Scientist: The target is an Sm domain-containing protein from the Asgard group: MSDVAAMRAFNRELAAVVGATVEVVINTGKTYAGTLKGIDQNTLSIVLSDVVADGEISIPKIFIYGSSIISFSVAEREISLEGLAKELEKTFPPGGVQFYPDTGIILVMNKIRISKDGIEGSGPLYERVAVIADDWLKEHGLA

The starting nanobody, numbered sequentially like the target, is: EVQLVESGGGVVQPGGSLRLSCVASRIFYRIDNAAWYRQTPGNQRDWLATITVFGTTYYADSVKGRFTVSRDNAKNTVYLQMNSLRPEDTALYYCRDLQGGYWGQGTLVTVSS

Colleague: All structures and binding changes here are computed predictions, not measurements.

Scientist: What do F28P and D32H do in the binder's CDR1?

Colleague: They bring a predicted gain. H32 keeps the aspartate's hydrogen bond and packing with target T21 and also bonds to the backbone of target E76. P28 retains target K116 but gives up the phenylalanine's leucine contacts. The extra bond may help, though neither mutation is isolated. This candidate becomes the current lead.

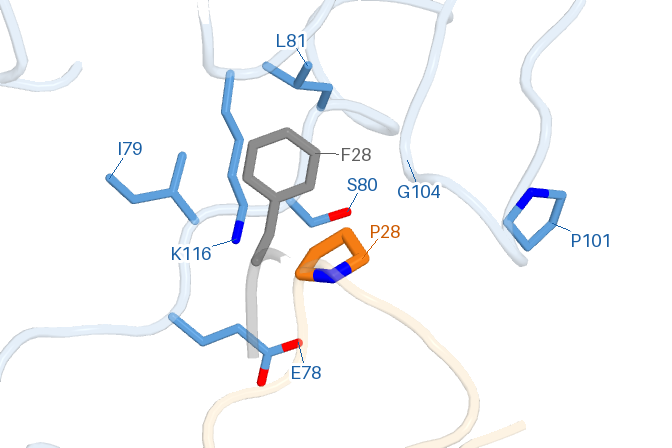
F28P near target K116 and L81, with the old side chain gray, the new one orange and target residues blue. Dashes in these pictures mark polar contacts in a single prediction; the discussion ignores those that don't recur across predictions.

Scientist: What about R30H with L98G, in CDR1 and CDR3?

Colleague: That is computed to be unfavorable. Histidine loses the arginine's salt bridge to target E76, and glycine has no side chain to replace leucine against target I57. The binder also shifts position.

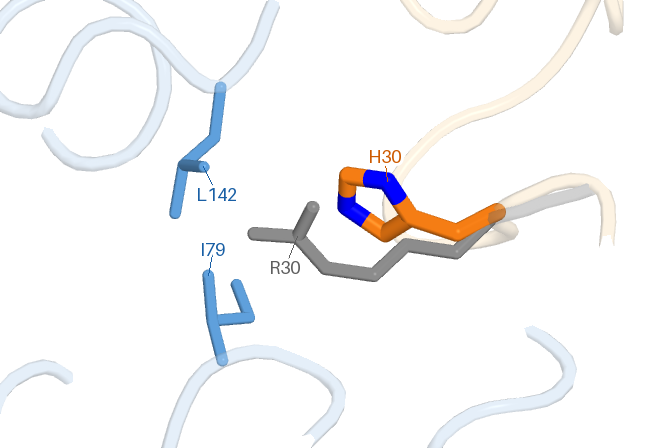
R30H near target I79 and L142.

Scientist: And R26K with N33D, both in CDR1?

Colleague: The prediction is essentially unchanged, so the current lead stays. Neither residue at binder position 26 holds a steady contact, and D33, like the asparagine, only grazes target T21, A33 and G34. Binder H32 loses its contacts, perhaps offset by new ones elsewhere.

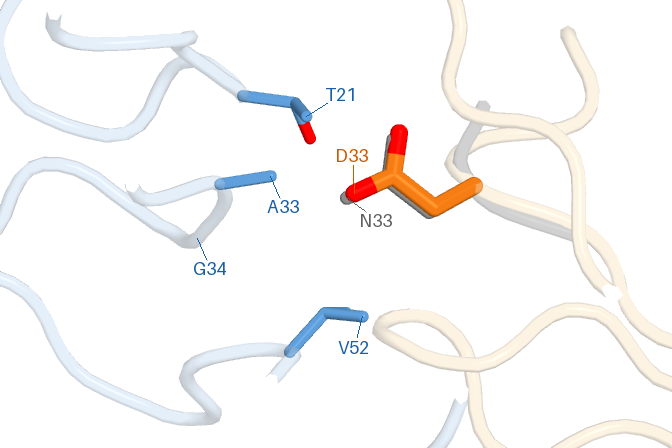
N33D beside target T21, A33, G34 and V52.

Scientist: How does H32F fare with T50N in CDR2?

Colleague: It is a large predicted loss. N50 preserves the threonine's bond to the backbone of target G55, but F32 loses hold of target T21 and E76. A phenyl ring cannot make the histidine's hydrogen bonds, which may explain part of it.

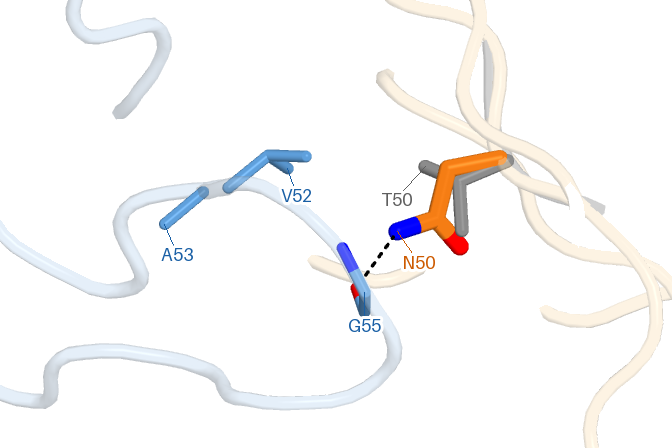
T50N beside target V52, A53 and G55.

Scientist: Suppose CDR1 takes I27F and Y29D.

Colleague: The pair is computed to be strongly unfavorable. F27 gains packing against target G118, I119 and L137, but D29 loses the tyrosine's faint touch on target E78, and binder H32 loses its contacts. Added hydrophobic contact at one spot may not repay disturbing the loop.

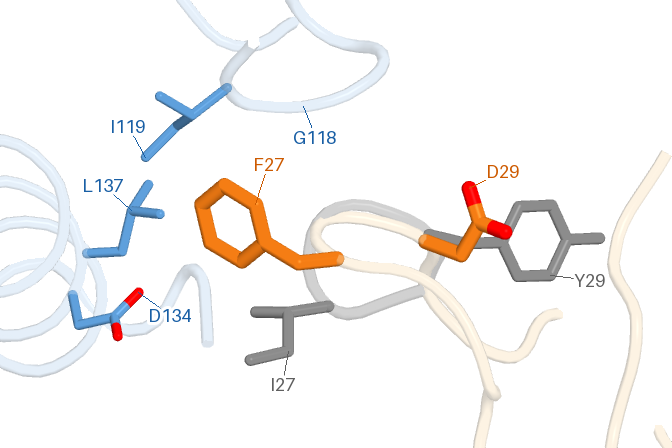
I27F and Y29D, with target G118, I119 and L137.

Scientist: What happens with R30S and, in CDR2, Y58S?

Colleague: A large loss is predicted. S30 loses the salt bridge to target E76. The tyrosine lay along target V52 through G55 and hydrogen-bonded to target T31 and the A53 backbone, whereas S58 only bonds to the G55 backbone. Both serines are probably too short.

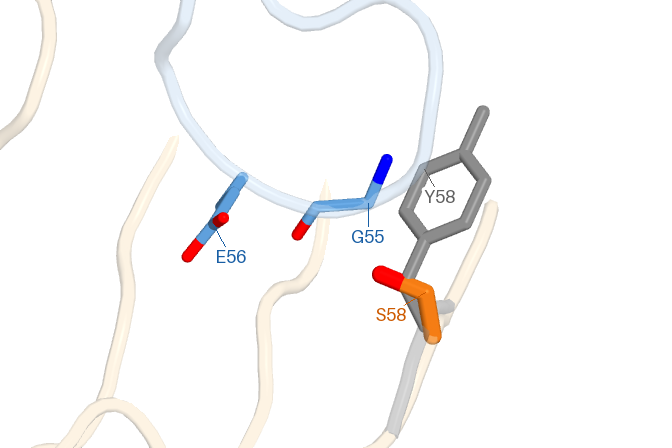
Y58S near target G55 and E56.

Scientist: And N33D together with Q99Y in CDR3?

Colleague: That is computed to be very unfavorable, with no reliable placement of the binder. The glutamine rested on target G34 and bonded to T35. Since N33D was tolerated alongside R26K, suspicion falls on the bulky tyrosine, but new contacts cannot be read.

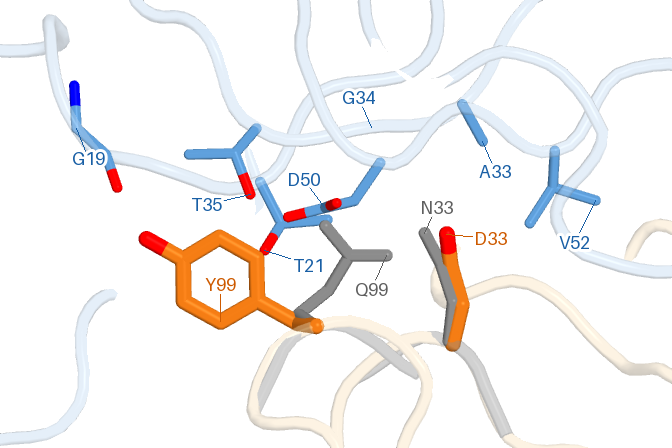
Q99Y and N33D laid onto the current lead's pose, near target T21, G34 and T35.

Scientist: What comes of P28A with Y58Q?

Colleague: A predicted loss. A28 trades the proline's packing on target K116 for glancing contacts. Q58 packs against target D54 and G55 and bonds to their backbone, but loses the ring's contacts with target T31, V52 and A53, so it seems only a partial substitute.

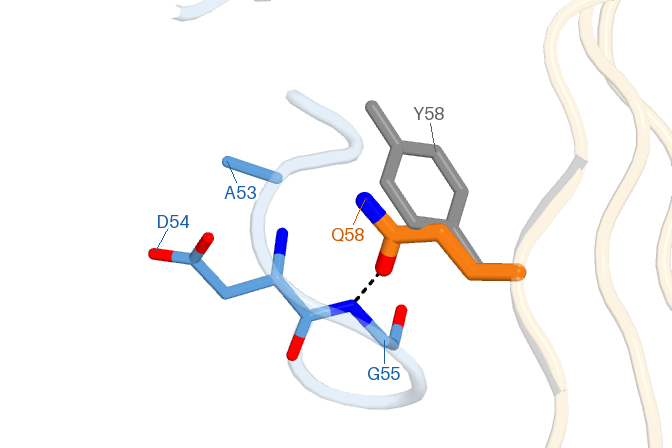
Y58Q beside target A53, D54 and G55.

Scientist: How about R26I and Y58N?

Colleague: Here the predicted loss is large. Binder position 26 still has no stable partner, while N58 keeps only the packing on target G55. The missing tyrosine is the likelier cause.

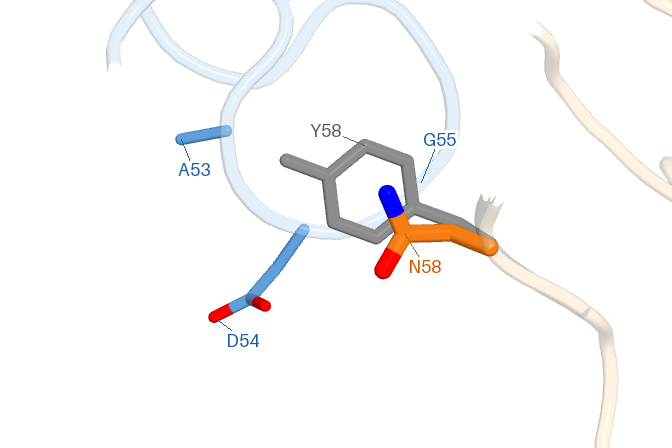
Y58N beside target A53, D54 and G55.

Scientist: What do H32N and N33F do in CDR1?

Colleague: They are computed to be favorable. N32 keeps the bond and packing with target T21, and although it drops the bond to target E76's backbone, binder R30 now makes one. F33 packs against target T21, A33, G34 and V52, where the asparagine made little contact. These small residues plausibly offer a shallow seat for a ring, though the mutations share the credit. Both carry forward in the current lead.

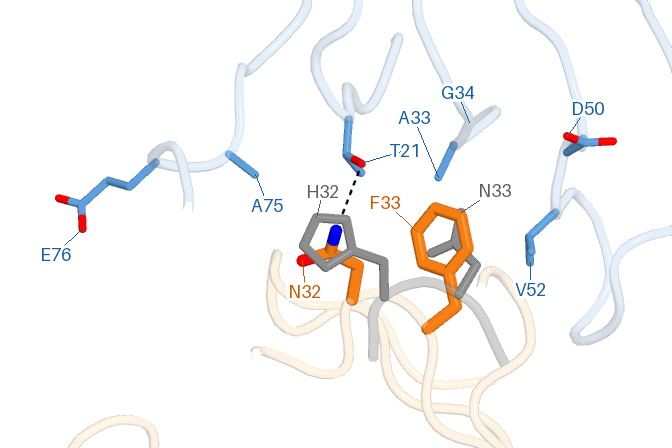
N33F and H32N against target T21, A33, G34 and V52.

Scientist: What about R30K and L98I?

Colleague: The result is a predicted loss. K30 forms a salt bridge with target E76 in place of the arginine's backbone bond, and I98 covers target E56 and I57 as leucine did. The contacts don't explain the decline.

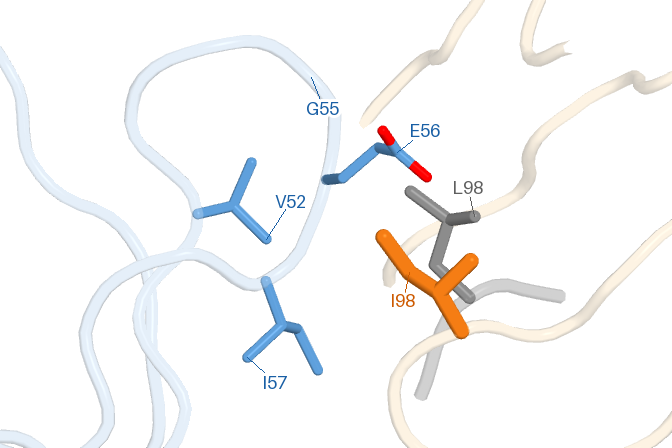
L98I beside target E56 and I57.

Scientist: And Y58H with L98Y?

Colleague: That candidate is computed to be strongly unfavorable. H58 keeps target D54 and G55 but loses T31, V52 and A53, while Y98 keeps target I57 but loses E56. The binder shifts, suggesting that these rings fit the target's loop poorly.

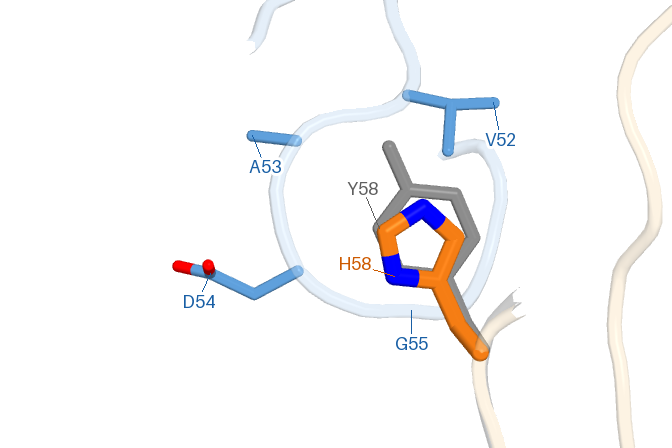
Y58H along target V52 through G55.

Scientist: Suppose we take R30L with F54V in CDR2.

Colleague: A large predicted loss follows, and the binding position becomes uncertain. Leucine cannot supply the arginine's side-chain hydrogen bonding at target E76. Valine is probably too small to span target T21 through E23 and S73 through A75, as the phenylalanine did.

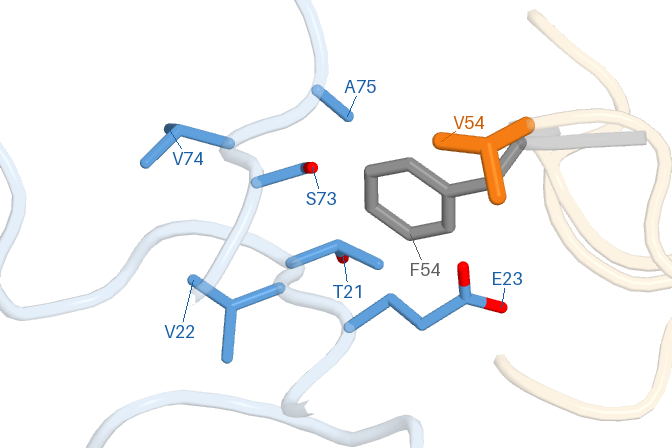
F54V laid onto the current lead's pose, near target T21 through E23 and S73 through A75.

Scientist: How do Y29M and, in CDR2, T56S fare?

Colleague: They are computed to be unfavorable. M29, like the tyrosine, only skims the target around E78, and S56 keeps the threonine's hydrogen bond to target E23. Binder Y58 loses its packing on target A53, but little else accounts for the result.

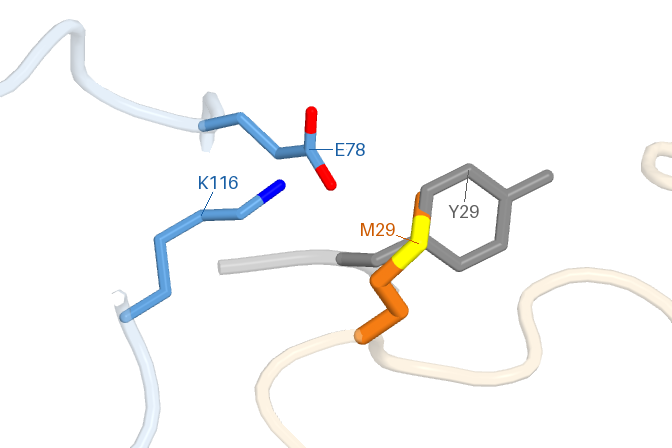
Y29M near target E78 and K116.

Scientist: And Y29F with N32D?

Colleague: That gives a predicted loss. F29 brushes target K116 instead of E78, and D32 keeps the asparagine's contacts with target T21, while binder Q99 loses its bond to T21. The added negative charge might suit this acidic target poorly, but that is uncertain.

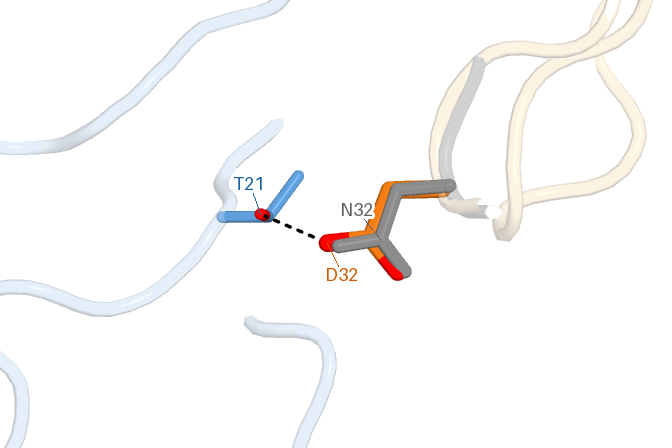
N32D beside target T21.

Scientist: What happens with F33H and F54Y?

Colleague: They are computed to be highly unfavorable, leaving no trustworthy pose. The binder's phenylalanines covered the target patches around A33 and V74. Both replacements are more polar and may be costlier to bury there.

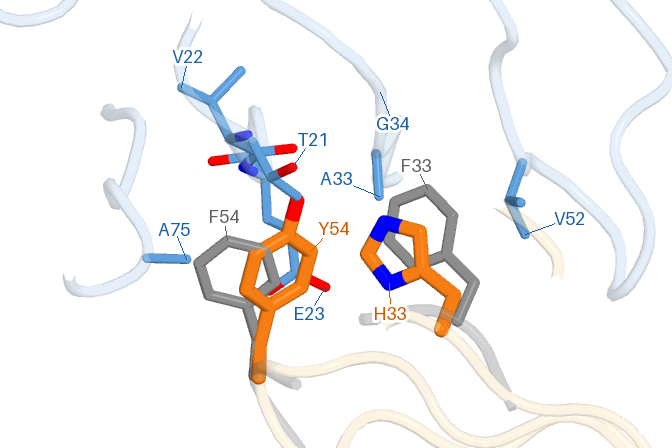
F54Y and F33H laid onto the current lead's pose, near target T21, E23, A33 and V52.

Scientist: And F54Y paired with Y29N?

Colleague: The predicted loss is large. Y54 bonds to the backbone of target V74 and keeps most of the old packing, but leaves target T21 and V22 as the binder shifts. N29 loses the light touch on target E78. The added hydroxyl may displace the ring, though Y29N could also contribute.

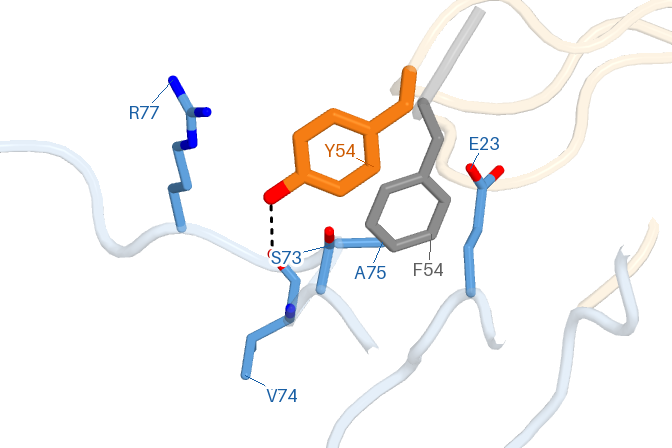
F54Y against target E23, S73, V74 and A75.

Scientist: Which design comes out best overall?

Colleague: The one carrying F28P, D32N and N33F relative to the start. It is a large predicted gain, with a confidently modelled interface: EVQLVESGGGVVQPGGSLRLSCVASRIPYRINFAAWYRQTPGNQRDWLATITVFGTTYYADSVKGRFTVSRDNAKNTVYLQMNSLRPEDTALYYCRDLQGGYWGQGTLVTVSS

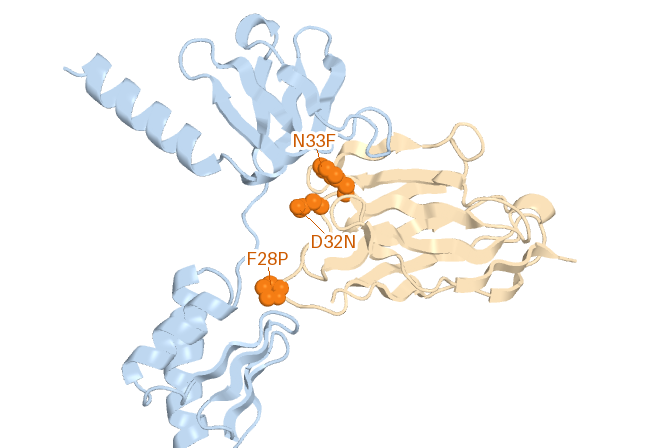
The final complex, target pale blue and binder pale orange, with side chains that differ from the start as orange spheres.

Scientist: So what does this target want from a binder?

Colleague: The predictions favor aromatic rings on its strands and the adjoining loop. That means binder F33 over target T21, A33, G34 and V52, binder F54 across target T21 through E23 and S73 through A75, and binder Y58 along target V52 through G55, with a hydrogen bond to T31.

Around these, they favor hydrogen-bonding side chains: binder N32 and Q99 at target T21, binder R30 at the backbone of target E76, and binder T56 at target E23. Binder Y37, W47, T50 and L98 hold the target loop from G55 to I57.

They argue against smaller or more polar rings and side chains at binder positions 33 and 54 once phenylalanine is there, and against phenylalanine at 32 or tyrosine at 99. Every candidate replacing binder Y29, R30, Y58 or L98 is a predicted loss, even though Y29 makes little contact. Because the mutations always come in pairs, these preferences remain inferences.